A tryptophan in a loop of L-fucose mutarotase from Pseudomonas marks the site, and two phenylalanines of an 81-residue minibinder rest against it. Every structure here is modelled, and every verdict on binding is a prediction drawn from those models rather than a measurement.

Target sequence: MTAQRHCLALDLKDDPALIAEYEALHRQIWPQISQHLLDNGVLDMQIWRLGTRLFMVMDTACGFDPEAFARVAASDPHVQAWEALMWRFQQPTPWTARHQKWTPMAQIFSLHAPHTGATGEARAL

Starting binder: GAIKYSDIQIAQMLSQARLLEKEGFDSSLYDEIKKYADEGIPDELFMRFAEAIFKLAKKEAAAAGDGETLEERRKRYSRAL

Predicted structure:
Amino acid sequence: MTAQRHCLALDLKDDPALIAEYEALHRQIWPQISQHLLDNGVLDMQIWRLGTRLFMVMDTACGFDPEAFARVAASDPHVQAWEALMWRFQQPTPWTARHQKWTPMAQIFSLHAPHTGATGEARAL
Amino acid sequence: GAIKYSDIQIAQMLSQARLLEKEGFDSSLYDEIKKYADEGIPDELFMRFAEAIFKLAKKEAAAAGDGETLEERRKRYSRAL
């Protein structure tokens, strides 16, 4: 059984000071957040920035259920506080639905066998 | 228990605690976080900080009202093309 790869987009508010603070917070995230990710099937996660656009690459265990992941996140006060803090810096992309945060991206090419991305919403980070 | 946070994490918490105090939430957080920074932040103190962050975020969302519609957001971005 192989890991699943999810690619998601989100934007940052166009304020250099807020962008710098967002990056500083991610150099050492709260330990409760990293533990939450590891405990819930996230094998690895990277966040990349180009201007105000963010790209997340998240690798998850086989059988990862985005809805179950979102429910656990919603019940954890540390995750709730972290996500609330993140909204000071983040904003939806032009294609992000009103109820979404991290927005799944469609894979349009793969050199080898197609890798299907996540369809669920990422709640942490 | 208690967790010893890094200097970077402490600096960020202190910065947020000043903002929380300015916005009228739990004015003791800055001094308490600074007091425990070297020996470790008790879990209860961290939860008070986290709850205040959550309350501030809720207050800011309420003050922003409905916010930008999907159509308005797309129009703003499409002008750049």

That tryptophan is target W30, met by F46 and F49 of binder helix 3. Helix 1 runs past target L25 and Q28, and helix 4 lies against target P94. Each candidate is made from the best design so far, called the parent, and judged against it.

Variant A50P/R73L is predicted to be a severely compromised binder. In the parent, binder A50 grazes target A81, while R73 lies along target P92, T93 and P94 and hydrogen-bonds to the T96 backbone. The candidate cannot be placed reliably. Proline may distort helix 3, and leucine cannot make arginine's hydrogen bond, but the two effects are not separated here.

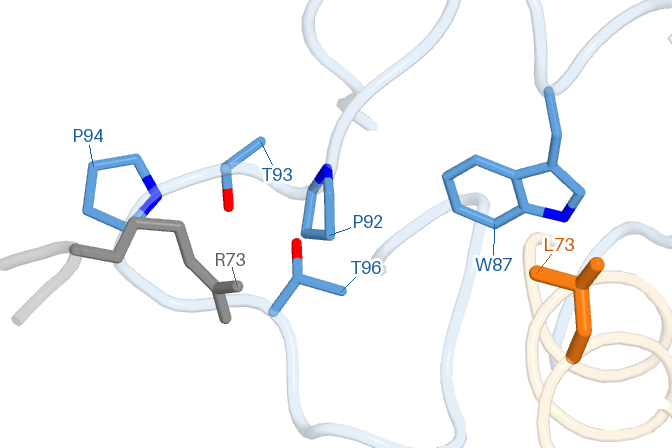
R73L laid onto the parent's pose near target P92, T93, P94 and T96, with the old side chain gray, the new one orange and target residues blue. Throughout, dashed lines are the polar contacts of just the one model drawn; the text counts only contacts that most of the models share.

With Q9E/R74M in place, predicted binding is far weaker than for the parent. Binder Q9 hydrogen-bonds to the target backbone at Q28 and I29, and R74 does so at P94. Neither glutamate nor methionine normally donates a side-chain hydrogen bond, which may matter, though the candidate yields no trustworthy complex to inspect.

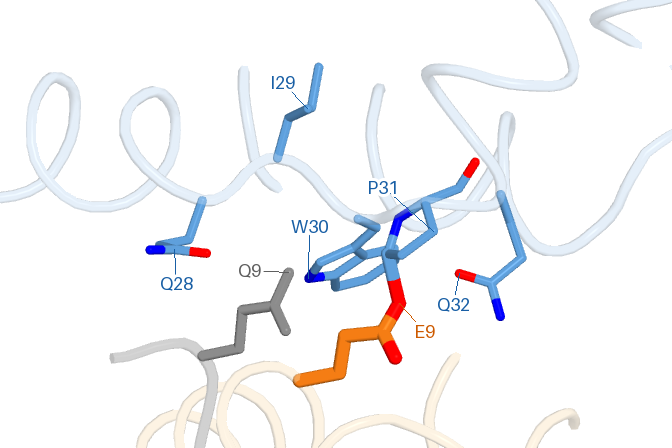
Q9E beside target Q28, I29, W30, P31 and Q32.

For this binder, R79Y greatly helps predicted binding, and the candidate becomes the parent. The arginine, in the binder's tail, has no lasting partner, whereas the tyrosine settles against target L8, M58 and P66. An aromatic ring plausibly suits this nonpolar group better than a charge does. The whole pose also shifts: binder I53 and F54 reach target A84, while binder M47 leaves target H78.

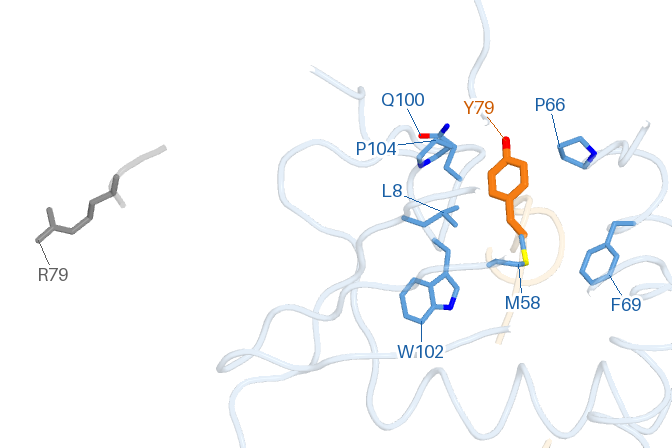
R79Y near target L8, M58 and P66, with the earlier binder laid onto the candidate's pose.

Relative to the parent, Q12V/M47L is expected to bind far worse. Binder V12 still touches target A24 and L25, and L47 keeps target P77 while adding H78, so the local contacts explain little. Elsewhere, binder Q16 loses its hydrogen bond to target R88, and I53 leaves target A84. Neither change can be blamed alone.

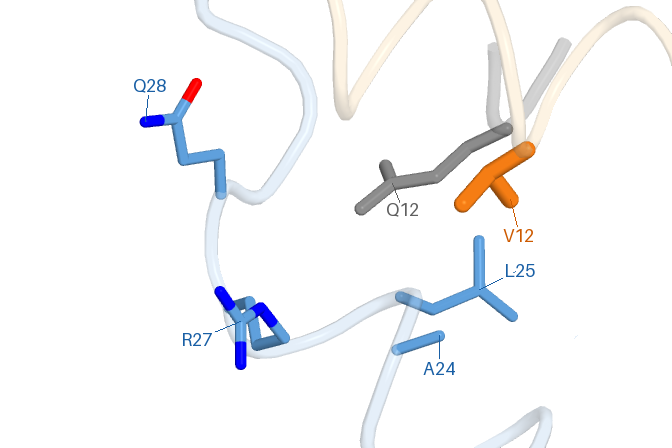
Q12V beside target A24, L25, R27 and Q28.

Computationally, the binder carrying L81Q binds much less favorably than the parent. The terminal leucine sits among target I29, L37, M45, I47 and W82. Glutamine keeps M45 and I47 and finds hydrogen bonds, including to target H26, but gives up I29, L37 and W82. In this parent, the new bonds apparently do not repay the lost hydrophobic packing.

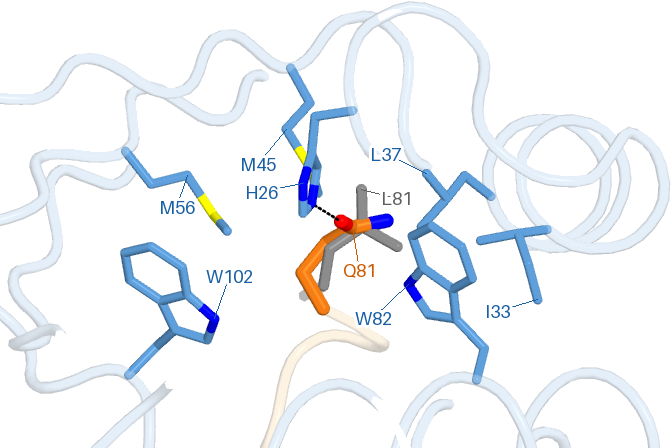
L81Q among target H26, L37, M45, W82 and W102.

Variant R73L, now on its own, behaves in the model as a much poorer binder. In the shifted pose, binder R73 leans on target W87, and leucine does too, so that contact does not explain the drop. Losses elsewhere may contribute, as binder Y5, Q16 and E68 stop packing against target Q32, L85 and R98, respectively.

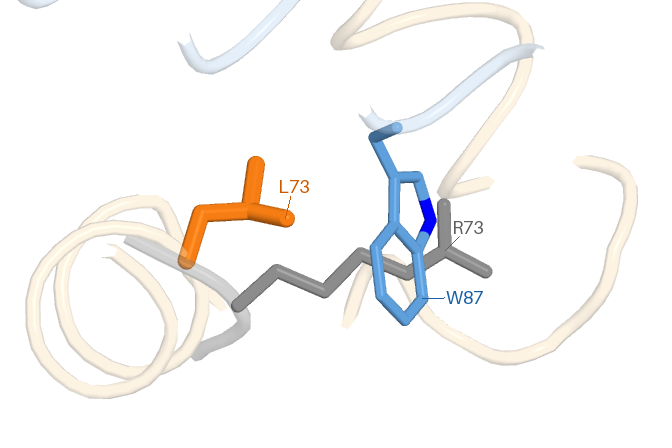
R73L next to target W87.

With Q16R in place, modelled binding is about the same, and the parent stays. Binder Q16 hydrogen-bonds to target E21 and R88 and touches L85. Arginine keeps L85 and forms a salt bridge with E21, but brings its positive charge close to R88. The attraction and repulsion may roughly cancel.

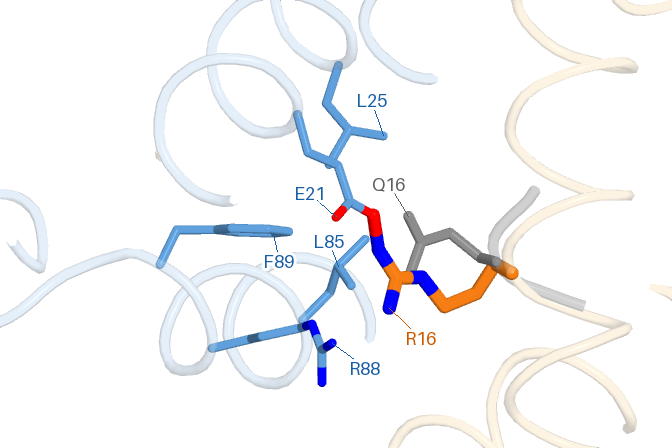
Q16R near target E21, L85 and R88.

For this binder, Q12S/F54A hinders predicted binding. The ring of binder F54 covers target Q80, A81 and A84, whereas alanine only brushes A84. Serine at position 12 keeps target L25 but no longer reaches A24. Both changes shrink the contact surface, so either or both could be responsible.

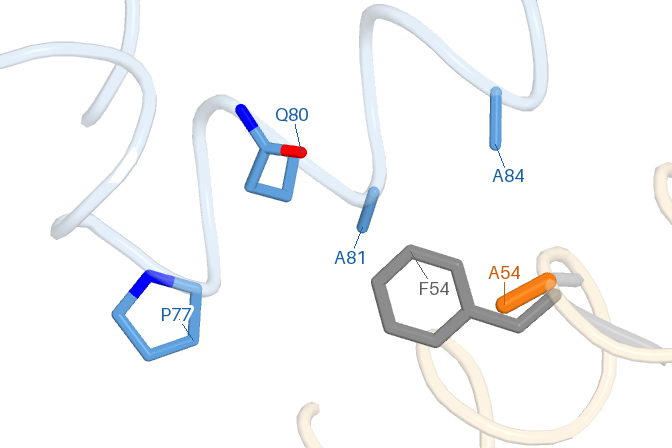
F54A facing target P77, Q80, A81 and A84.

Relative to the parent, F46H is predicted to bind far worse. Histidine still lies against target W30 and H78, and even adds a hydrogen bond to H78. However, binder Q16 loses its bonds to target E21 and R88. The smaller, more polar ring probably seats less well beside the tryptophan, a reminder that an added hydrogen bond need not be a net gain.

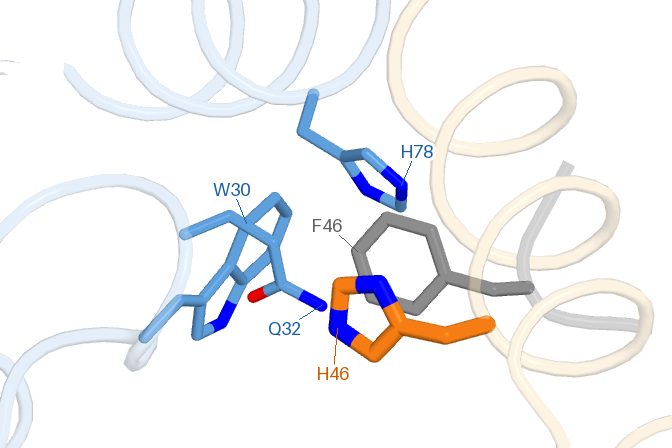
F46H beside target W30, Q32 and H78.

Computationally, the binder carrying Q12N binds more favorably than the parent and replaces it. Glutamine simply rests on target A24 and L25. Asparagine, one methylene shorter, keeps L25 and hydrogen-bonds to the A24 backbone. The shorter arm likely places the amide at a useful distance, with less flexibility to lose on binding.

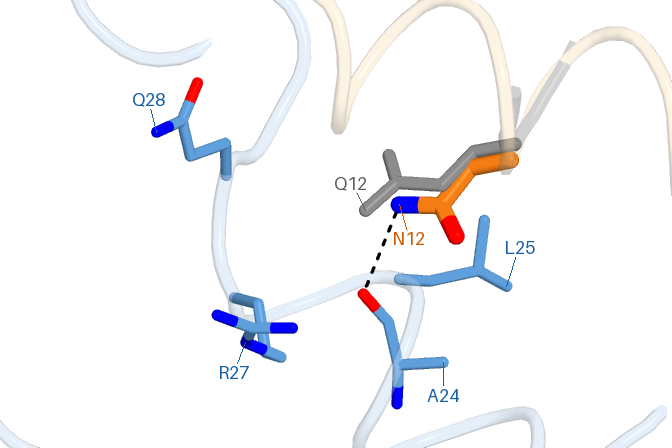
Q12N beside target A24, L25, R27 and Q28.

Variant R74L/Y77R is predicted to be an improved binder, and both changes carry forward. Binder position 74 trades a hydrogen bond with target Q80 for packing against E83 and A84. Position 77 moves from target E67 to P66 and L125, and its backbone pairing with target H99 and K101 extends to W102. Helix 4 and the tail may sit more snugly as a result, but the credit belongs to the pair.

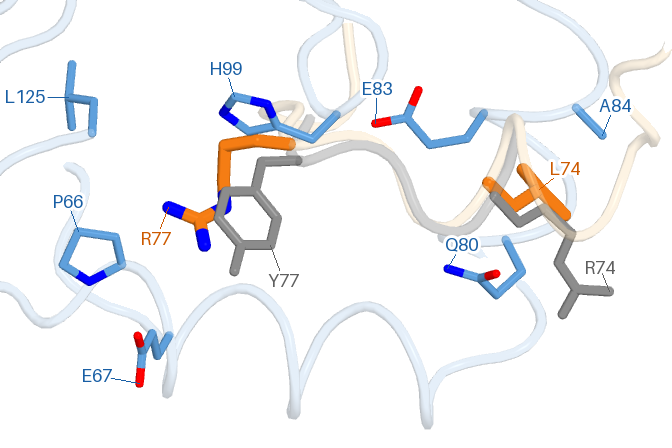
R74L and Y77R among target P66, Q80, E83, A84, H99 and L125.

With I3V in place, predicted binding matches that of the parent, which is retained. Either side chain only skims target P31 and Q32. Binder M47 slips off target P77 and the backbone bond from R77 to target W102 lapses, without evident cost.

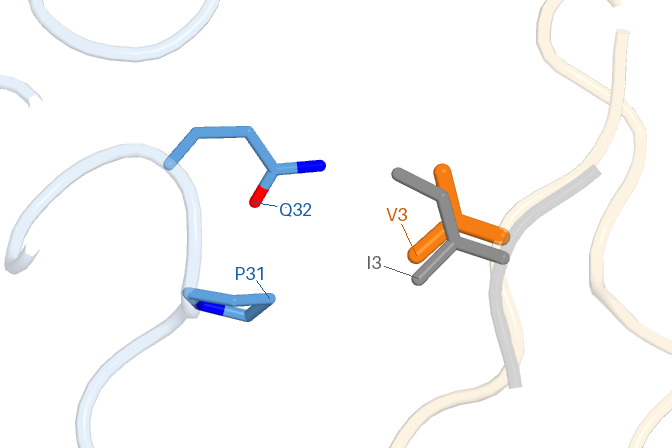
I3V near target P31 and Q32.

For this binder, A80V is binding-neutral in the model and is not kept. Valine adds packing against target L37, F69 and V79 and preserves the backbone hydrogen bond to E83, but loses the one to W82. Binder R77 gains a salt bridge to target E67, while R77 and Y79 both lose contacts with target W102. The gains and losses seem to balance.

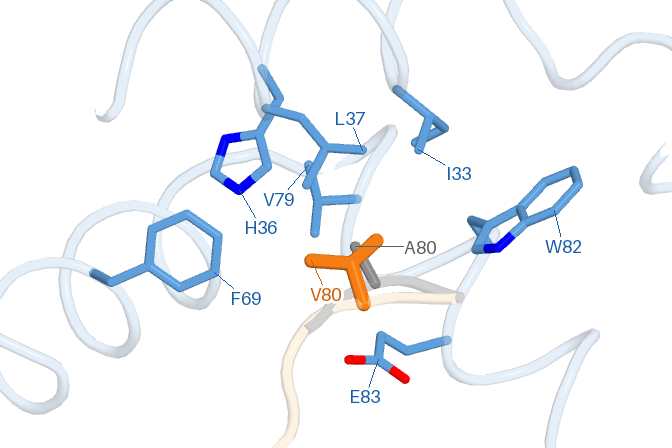
A80V among target L37, F69, V79, W82 and E83.

Relative to the parent, E39K is expected to bind about the same, and it is left behind. Neither glutamate nor lysine at this position in binder helix 2 makes persistent contact with the target, which presumably explains why reversing the charge matters so little.

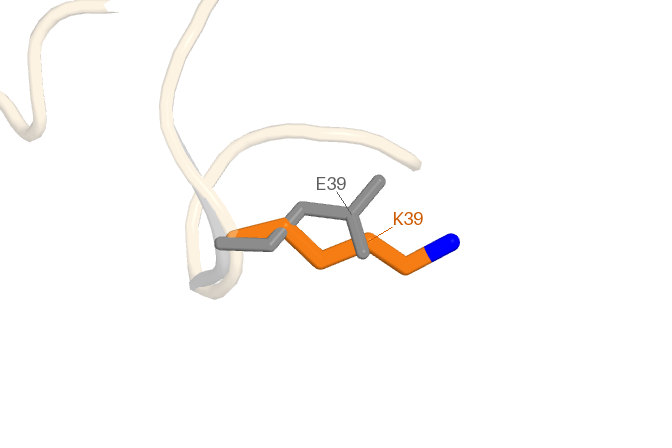
E39K on the binder, with no target residue close enough to draw.

Computationally, the binder carrying Y79F/L81Q binds comparably to the parent, which stays. Binder F79 keeps the tyrosine's contacts with target L8, M58, F64, F69, W102 and L125, dropping only M56. Binder Q81 now hydrogen-bonds to target W82 as well as H26. L81Q alone is very costly in an earlier parent, so its effect appears to depend on its surroundings. Whether Y79F or the intervening changes make the difference is unresolved.

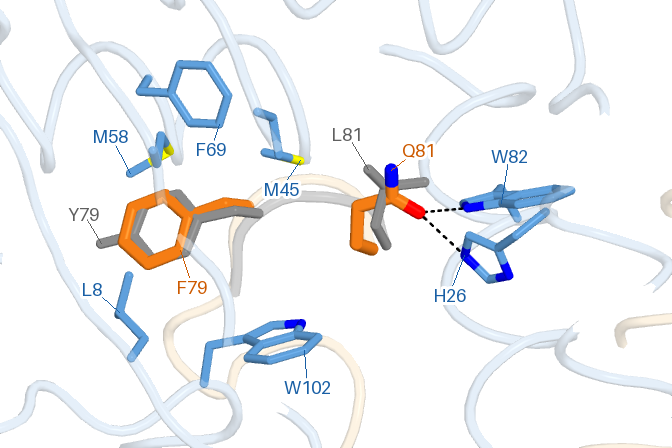
Y79F and L81Q among target L8, H26, M45, M58, F69, W82 and W102.

Variant A50S behaves in the model as an equivalent of the parent and is not adopted. Serine, like alanine, scarcely reaches target A81, and binder M47 again loses target P77. This spot in helix 3 seems to accept a small side chain of either polarity.

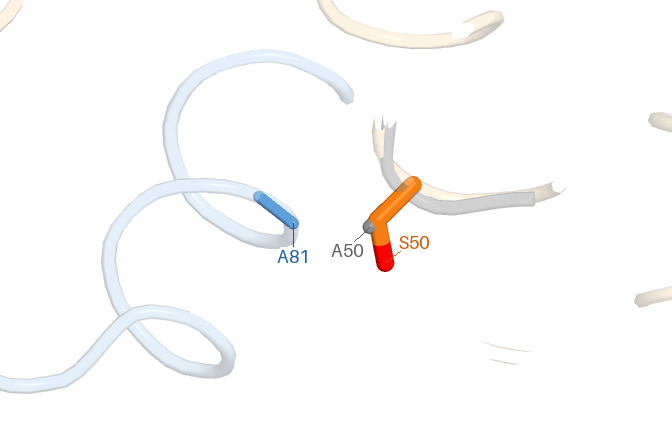
A50S next to target A81.

The best design overall carries Q12N/R74L/Y77R/R79Y. It is predicted to bind far better than the start, with a confidently modelled interface.

Final binder: GAIKYSDIQIANMLSQARLLEKEGFDSSLYDEIKKYADEGIPDELFMRFAEAIFKLAKKEAAAAGDGETLEERLKRRSYAL

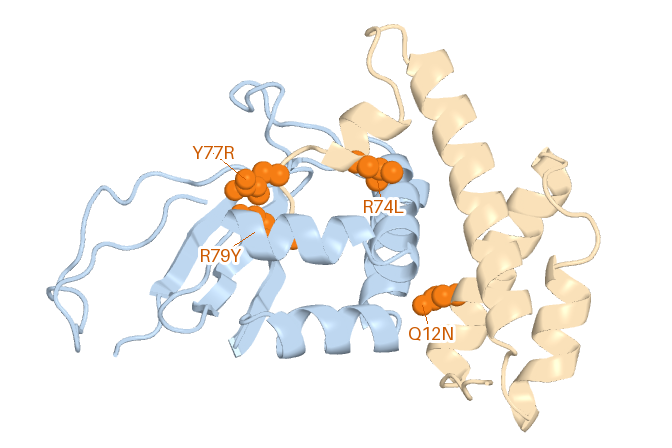
The whole final complex, with the target pale blue, the binder pale orange and the side chains that differ from the start as orange spheres.

The predictions favor, above all, an aromatic ring at binder position 79, lodged among target L8, M58, F69 and W102. Tyrosine gives the largest gain, and phenylalanine is tolerated alongside L81Q. Around the ring, the tail hydrogen-bonds through its backbone at positions 77, 80 and 81, and leucine is the safer choice at 81, against target M45 and I47. Leading into the tail, the models prefer binder R73 on target W87, with L74 and R77 taken together.

Along the other helices, they favor phenylalanine at binder position 46 against target W30, probably a large hydrophobic side chain at 54 over target A81 and A84, and asparagine at 12 to reach the target A24 backbone. Position 16 takes glutamine or arginine, and positions 3, 39, 50 and 80 offer some latitude.

The predictions argue against arginine at 79, histidine at 46 and leucine at 73, and make glutamine at 81 a risk. Proline at 50 and the pairs Q9E/R74M, Q12V/M47L and Q12S/F54A are also best avoided, although the evidence against them comes only from combined changes.